Ranking minibinder variants against a PucR helix-turn-helix protein

The target is a PucR C-terminal helix-turn-helix domain-containing protein from Actinomycetes.

Target sequence: MAEWRAIGPYRLLTALPPRAHQDPAVGPLLTPAHHELAHTAEVFLDCAGQAGRTAAELGIHRQTLYYRLSRVEKLTGLDLDDGEDRLLLHMALKGARLQ

Starting minibinder sequence: GVREGLRRLRRDLIEYFVEEDGAEPDDPDASERLDRMVAAFARHPERLDRVIRRIAAPGLSPEAKADIAFDGFDEIEREEAAAQ

The two are predicted to dock like this:
């Protein structure tokens, strides 16, 4: 069984109603057509926005990562350099895994 | 020439983004990034020539060609940033 510490942000997400982490802006990213983009965004956010770590974790070149992240920004209208937008996206991505 | 090398570079990078990374053929983000990369190489014809010679090697995957070009582009960006 996972320890309470090991489930990270899910300590909070599981206590919230499902609508608390759903956002229409993130919906297009959560479609099956964009699964790889959603995964890329989640890894980027898990890596605290560090491009080098993210690219290494995904096994892709940094320029491929930048291309994918720009697609994420266009699909959602969110700015991945903004802390509140990062939080919103991160919550929505993690929350989608609970559904 | 330079123009032909730039066309070759753009074609090989489009091939990578569309065929290997799942981009749509008319993706405006791919086009914008390619325009920036092409413009950077146009400013550095010696680096463009080096990249074109390397990607002309037989047997390279689209990903391998893209990596060579991306490394060249990263070097251009570092050089121009240092000159500011």
């Amino acid at each position: 069984m996972a320890e309470w510490r090991a489930i990270g942000p899910y300590r909070l997400l599981t206590a919230l109603p499902p609508r608390a982490h759903q956002d229409p802006a993130v919906g297009p990213l959560l479609t099956p057509a964009h699964h790889e983009l959603a995964h890329t965004a989640e890894v980027f956010l898990d890596c605290a926005g560090q491009a080098g770590r993210t690219a290494a974790e995904l096994g892709i070149h940094r320029q491929t990562l930048y291309y994918r992240l720009s697609r994420v920004e266009k699909l959602t209208g969110l700015d991945l350099d903004d802390g509140e937008d990062r939080l919103l996206l991160h919550m929505a991505l993690k929350g989608a895994r609970l559904q | 020439g330079v123009r032909e090398g730039l066309r070759r570079l753009r074609r090989d990078l489009i091939e990578y983004f569309v065929e290997e990374d799942g981009a749509e053929p008319d993706d405006p983000d791919a086009s914008e990034r390619l325009d920036r990369m092409v413009a950077a190489f146009a400013r550095h014809p010696e680096r463009l020539d080096r990249v074109i010679r390397r990607i002309a090697a037989p047997g390279l995957s689209p990903e391998a060609k893209a990596d060579i070009a991306f490394d060249g582009f990263d070097e251009i960006e570092r050089e121009e940033a240092a000159a500011q």

Every structure and every change in binding described here is a computational prediction that no measurement has confirmed.

What does D71E, a slightly longer acid in the binder's fourth helix, do to the starting design? Computed binding goes down. The original aspartate hydrogen-bonds to target H61, whereas the glutamate variant cannot be placed reliably on the target. Since the charge is unchanged, side-chain length probably matters here. The starting design remains the current lead.

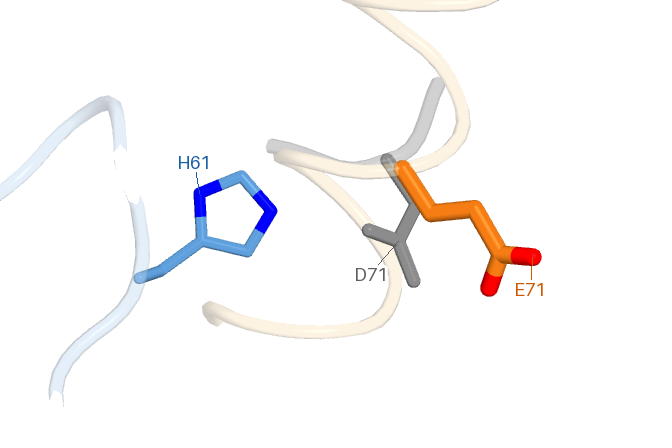
D71E beside target H61, with the old side chain in gray, the new one in orange and the target in blue. The close-ups each come from a single predicted structure, whose polar contacts are dashed; the description keeps to bonds found in a majority of the models.

How does R33S/D74S, which puts serines in the second and fourth helices, compare? It is inferior by the score and is dropped. In the current lead, binder R33 lies against target Y66 and Y67, and binder D74 hydrogen-bonds to target Q63. Serine may be too short for either job, but the variant's binding position is uncertain and the two effects cannot be separated.

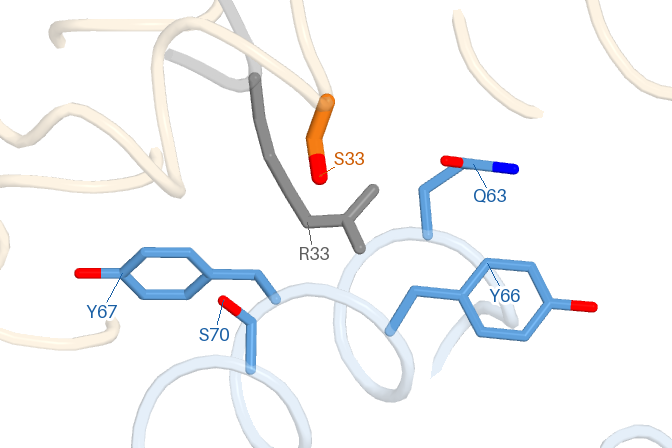
R33S with target Q63, Y66, Y67 and S70.

What happens when D21E lengthens an acid in the first helix? Predicted affinity is much higher. Binder D21 forms a salt bridge with target R68 but also sits near the like charge of target E36. Glutamate keeps the bridge, no longer shows that close approach, and rests against target T64 and Y67. Its extra methylene group seems to position the charge better while adding contact surface. This variant becomes the current lead.

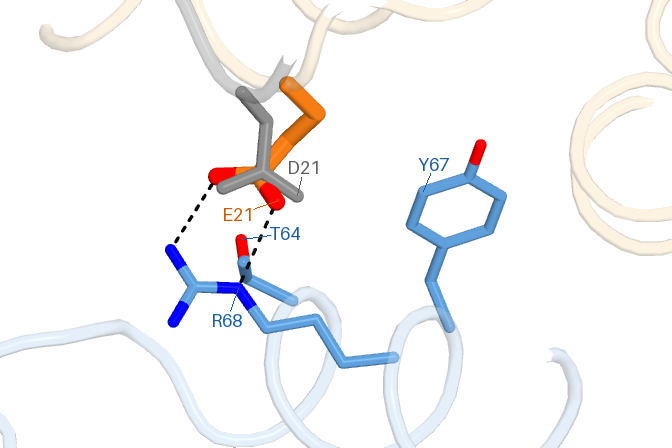
D21E with target T64, Y67 and R68.

What if E21A/F73L trims that glutamate along with a ring in the fourth helix? The pair is predicted to destabilize the complex greatly, so the current lead stays. Alanine cannot form a salt bridge with target R68 and offers little surface to target T64 and Y67, while binder F73 normally leans on target Q63. Either mutation could contribute, and no dependable model of the complex emerges.

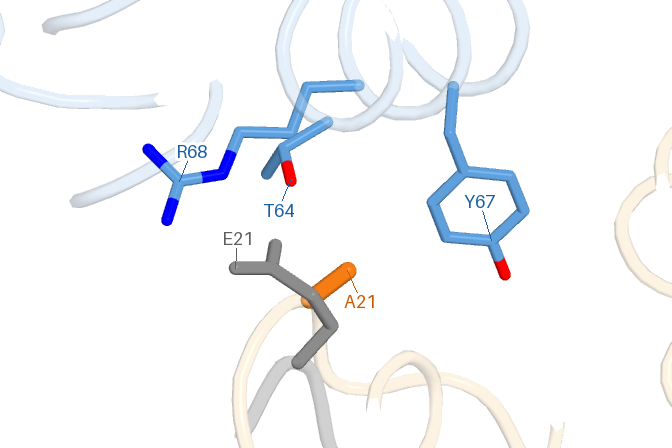
E21A with target T64, Y67 and R68.

Does enlarging side chains in the first and fourth helices with F17W/D74E make a difference? Computed binding is about the same. Binder W17 keeps the phenylalanine's contact with target Y67 and adds packing and a hydrogen bond to target T64. Binder E74 still bonds to target Q63 and gains a salt bridge with target R62. Elsewhere, the backbone of binder E21 bonds to target R71 and binder A23 meets target Y67, but binder Y16 loses its hydrogen bond to target T64. The added contacts bring no net predicted benefit, and neither mutation is kept.

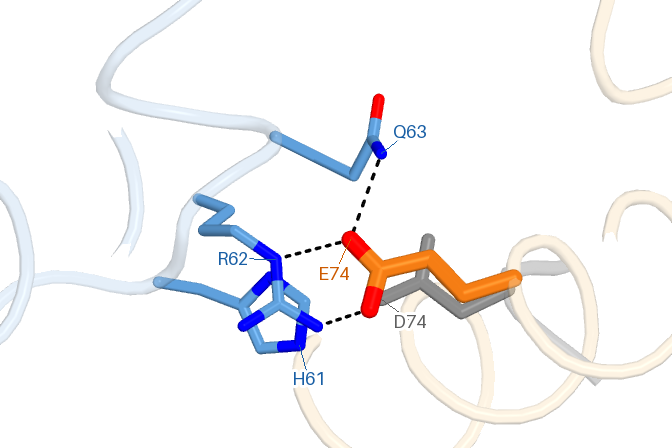
D74E with target H61, R62 and Q63.

What comes of removing a fourth-helix carboxylate with D71A? Predicted affinity is lower. Alanine makes no lasting contact with the target, so the hydrogen bond to target H61 disappears. Binder D74 also lets go of target Q63, and binder R33 of target Y67, although binder D29 now touches target S70. With both a longer and a shorter replacement scoring lower, aspartate looks well matched to this spot, and it stays.

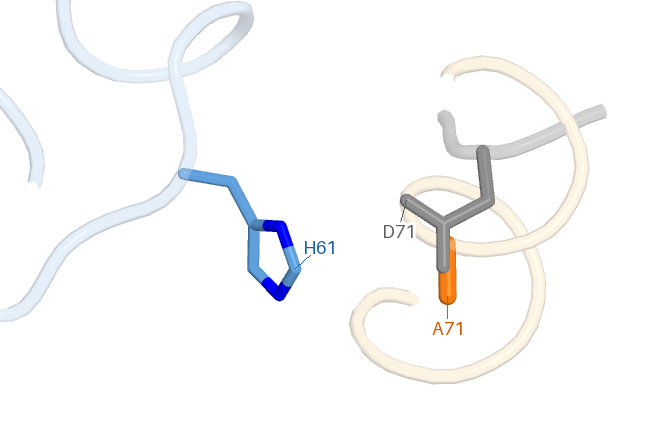
D71A with target H61.

How does F73L fare on its own? Computed binding goes down, and the phenylalanine is retained. Leucine still sits against target Q63, but the neighboring hydrogen bond from binder D74 to that glutamine is lost. The broad ring may help hold the glutamine in place. The drop is smaller than with E21A/F73L, which suggests that losing binder E21 adds a cost of its own.

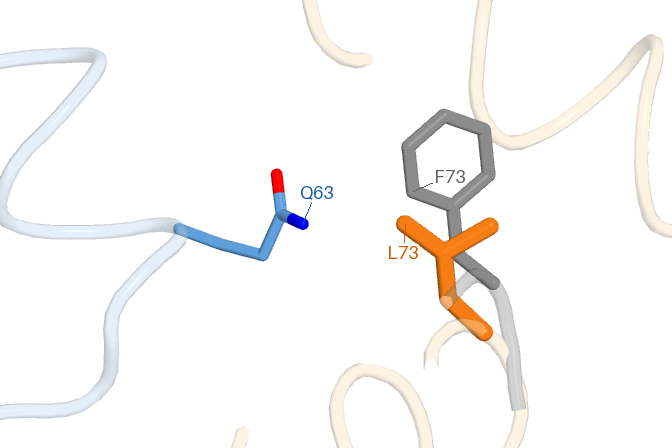
F73L with target Q63.

What about A30L/F70M, which places leucine in the second helix and methionine in the fourth? The score is essentially level, and the current lead is unchanged. Binder M70 covers target H61 and Q63, as the phenylalanine does. Binder L30 only grazes target Y67, where the alanine packs, and that tyrosine trades its contacts with binder D27 and D29 for contact with binder A23. Both mutations may be neutral, or their effects may cancel.

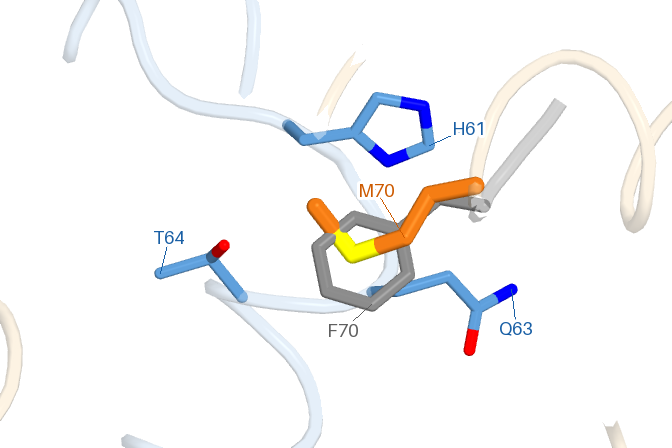
F70M with target H61, Q63 and T64.

How does the fourth helix respond to the adjacent mutations F70H/D71Q? Predicted affinity is far lower, and both are discarded. In the current lead, binder F70 lies over target H61 and Q63 while binder D71 bonds to that same histidine. A smaller, more polar ring and a longer, neutral amide plausibly disturb this patch, though the modelled complex is too uncertain to show how.

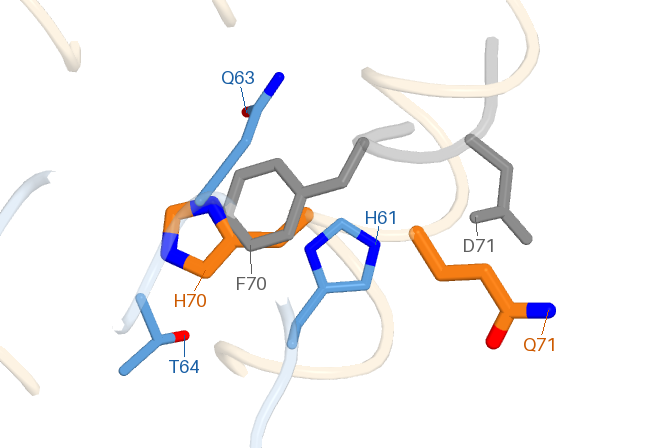
F70H/D71Q with target H61, Q63 and T64.

What is the effect of R33K/D67Y, in the second and fourth helices? This variant is far inferior by the score and is set aside. Lysine keeps the charge of binder R33 but lacks the flat guanidinium group that suits aromatic neighbors such as target Y66 and Y67. Binder D67 only brushes target H61, and tyrosine adds considerable bulk there. With no trustworthy placement of the variant, neither mutation can be singled out.

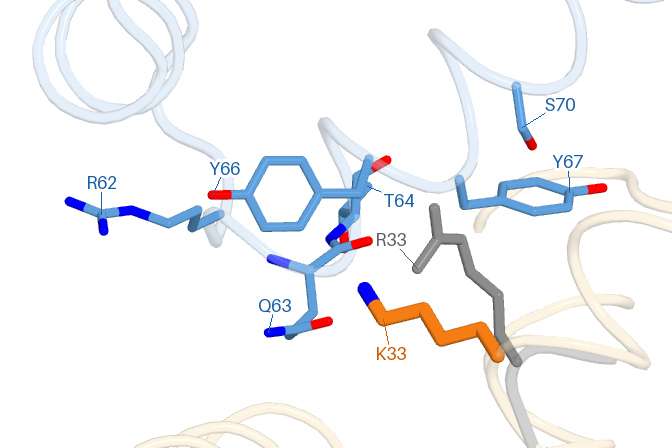
R33K laid onto the earlier design's pose, with target residues including Q63, Y66 and Y67.

Where does R33M/F70Y, which removes a charge and adds a hydroxyl, land? Computed binding goes down sharply, leaving the current lead in place. Binder M33 touches target Q63 and Y67 but, unlike arginine, misses target Y66. Binder Y70 keeps the ring's contacts with target H61 and Q63. Packing is also lost between binder E21 and target T64, binder D27 and target Y67, and binder M37 and target Q63, so the pair appears to loosen the wider interface.

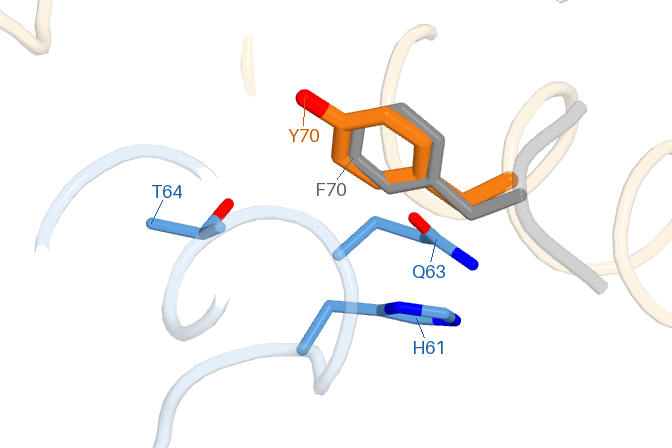
F70Y with target H61, Q63 and T64.

What does the single mutation F70S do? It is predicted to destabilize the complex severely and is not kept. A small polar side chain replaces the ring that covers target H61 and Q63, and the binder no longer settles into a clear position. The likely reason is the loss of a broad nonpolar surface on the fourth helix.

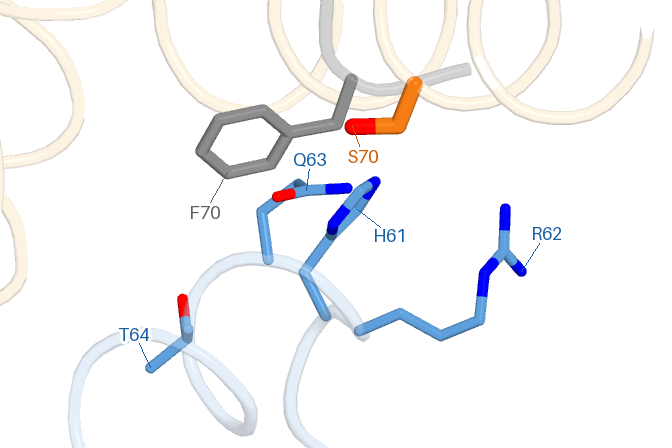
F70S with target H61, R62, Q63 and T64.

What happens when the second-helix leucine comes with a fourth-helix charge reversal, in A30L/D67R? Computed binding goes up, making this the current lead. Binder L30 rests against target Y67, which again gains binder A23 as a neighbor and loses its packing with binder D27 and D29. Binder R67, like the aspartate before it, only skims target H61. Leucine may cover the tyrosine better than alanine, but A30L/F70M gives no gain and neither mutation is tested alone, so the credit belongs to the pair.

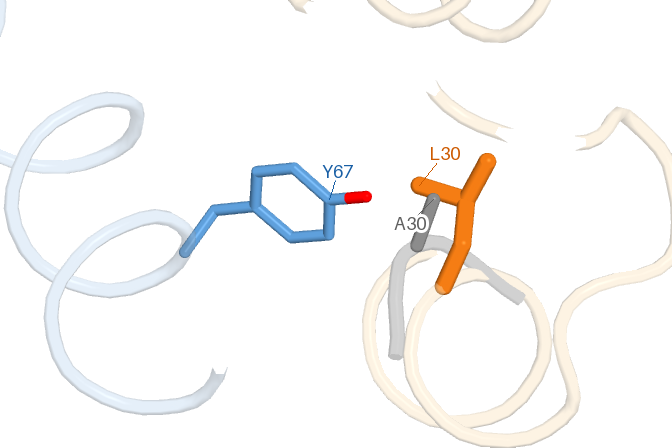
A30L with target Y67.

How does D27F/E77Q, which replaces acids in a loop and in the fourth helix, turn out? Predicted affinity is much lower, and both acids stay. Binder D27 has only a glancing contact with target Y67, as does binder E77 with target Q63, and the variant has no reliable bound arrangement. These contacts do not explain so large a loss.

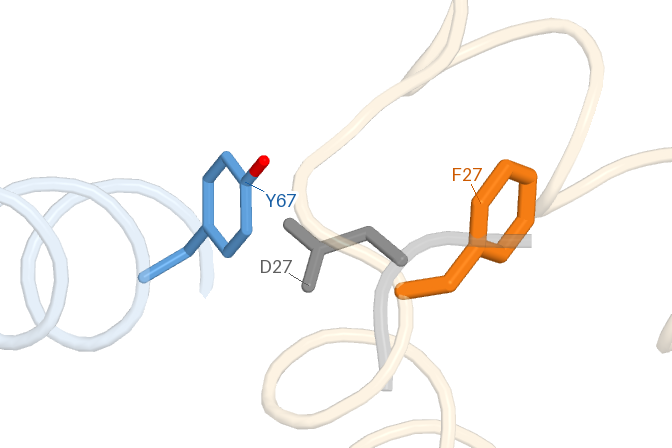
D27F laid onto the earlier design's pose, with target Y67.

What if F70L exchanges the fourth-helix ring for a branched nonpolar side chain? The result is far inferior by the score, and phenylalanine is kept. The model cannot place this variant with confidence, so greasiness alone seems insufficient against target H61 and Q63. A flat ring, or perhaps a flexible methionine, may fit them in a way that leucine cannot.

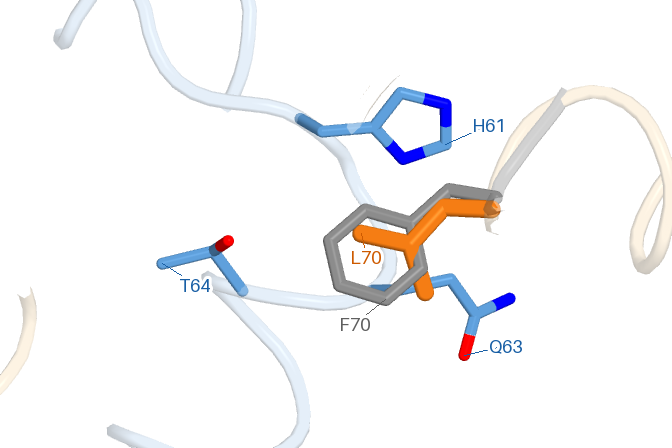
F70L laid onto the earlier design's pose, with target H61, Q63 and T64.

What follows from neutralizing two charges with R33I/D71N? Computed binding goes down, so neither is carried forward. Binder I33 preserves the contacts with target Y66 and Y67, but binder N71 fails to hold target H61, and binder D74 loses its bond to target Q63. New packing by binder F17, D27 and D29, against target T64, Y67 and S70 respectively, does not compensate. The lost hydrogen bonds echo D71A, although isoleucine may share the blame.

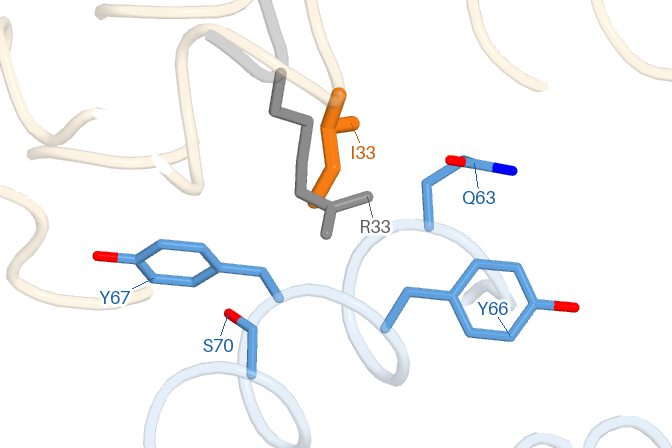
R33I with target Q63, Y66, Y67 and S70.

How does an aromatic side chain in the second helix, R33Y, perform? Predicted affinity is lower, and arginine stays. The tyrosine hydrogen-bonds to both the backbone and side chain of target Q63 and lies against that residue and target Y67, while binder E32 gains a salt bridge with target K74. However, the contact with target Y66 goes, and binder E21 and A23 come away from target Y67. The lost packing apparently outweighs the new polar bonds.

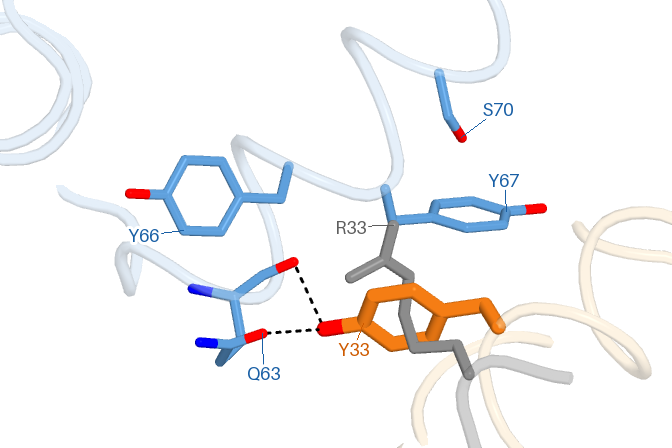
R33Y with target Q63, Y66, Y67 and S70.

And if that tyrosine is combined with a shorter first-helix acid, as E21D/R33Y? Computed binding goes down steeply, and the current lead holds. Binder Y33 behaves much as in the previous trial. Binder D21 touches target R68 and keeps the salt bridge, but lacks the glutamate's packing against target T64 and Y67 and its backbone hydrogen bond to target R71. The loss exceeds that of R33Y alone, suggesting again that glutamate supplies useful reach as well as charge.

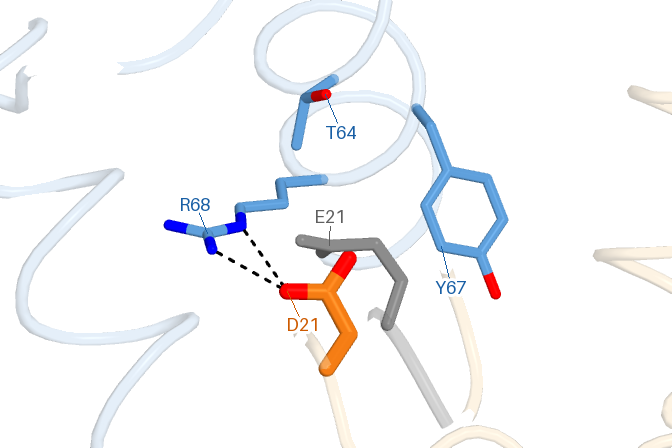
E21D with target T64, Y67 and R68.

What does D29V/M37H, a pair within the second helix, bring? It is predicted to stabilize the complex and becomes the current lead. Binder V29 gives up the aspartate's salt bridge with target K74 but nestles against target Y67, S70 and K74. Binder H37 touches target Q63 as methionine does, and binder A23 loses contact with target Y67. An exposed salt bridge may be worth less than snug nonpolar packing, though this trial does not separate the valine from the histidine.

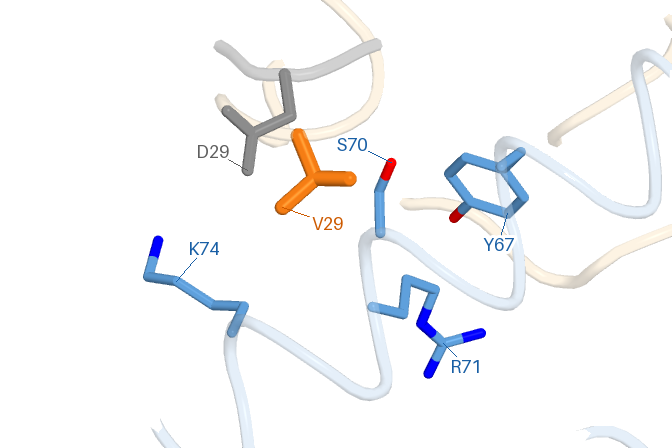
D29V with target Y67, S70, R71 and K74.

That variant is the best of the series. It carries D21E/D29V/A30L/M37H/D67R, and its predicted affinity is far higher than that of the starting design, with a confidently modelled interface.

Final sequence: GVREGLRRLRRDLIEYFVEEEGAEPDDPVLSERLDRHVAAFARHPERLDRVIRRIAAPGLSPEAKARIAFDGFDEIEREEAAAQ

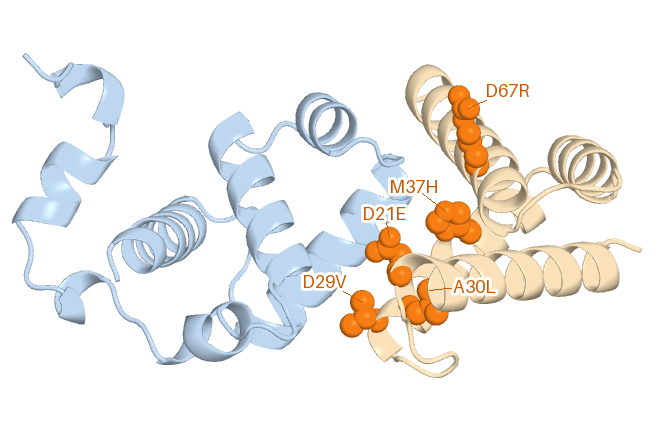
The whole final complex, with the target in pale blue, the binder in pale orange and the side chains that differ from the start as orange spheres.

The predictions favor a binder that covers the target's helical surface from Q63 to K74, together with its loop residue H61. On the binder's first helix, the clearest preference is for glutamate at position 21, long enough to pair with target R68 while touching target T64 and Y67. Beside it, binder Y16 hydrogen-bonds to target T64 and binder F17 meets target Y67.

On the second helix, the predictions favor arginine at position 33, spanning target Y66 and Y67 and, in the final model, bonding to target Q63. Nonpolar binder V29 and L30 also suit the surroundings of target Y67, though their gains are shared with binder H37 and R67 respectively. On the fourth helix, the preference is for phenylalanines at positions 70 and 73, aspartate at 71 to bond with target H61, and an acid at 74 to bond with target Q63.

By the same predictions, it is best to avoid shortening binder E21, replacing binder R33 or D71, or putting serine or leucine at binder position 70 or leucine at 73. Extra hydrogen bonds and salt bridges are no guarantee of higher computed binding, particularly when they come at the expense of packing around the target's tyrosines.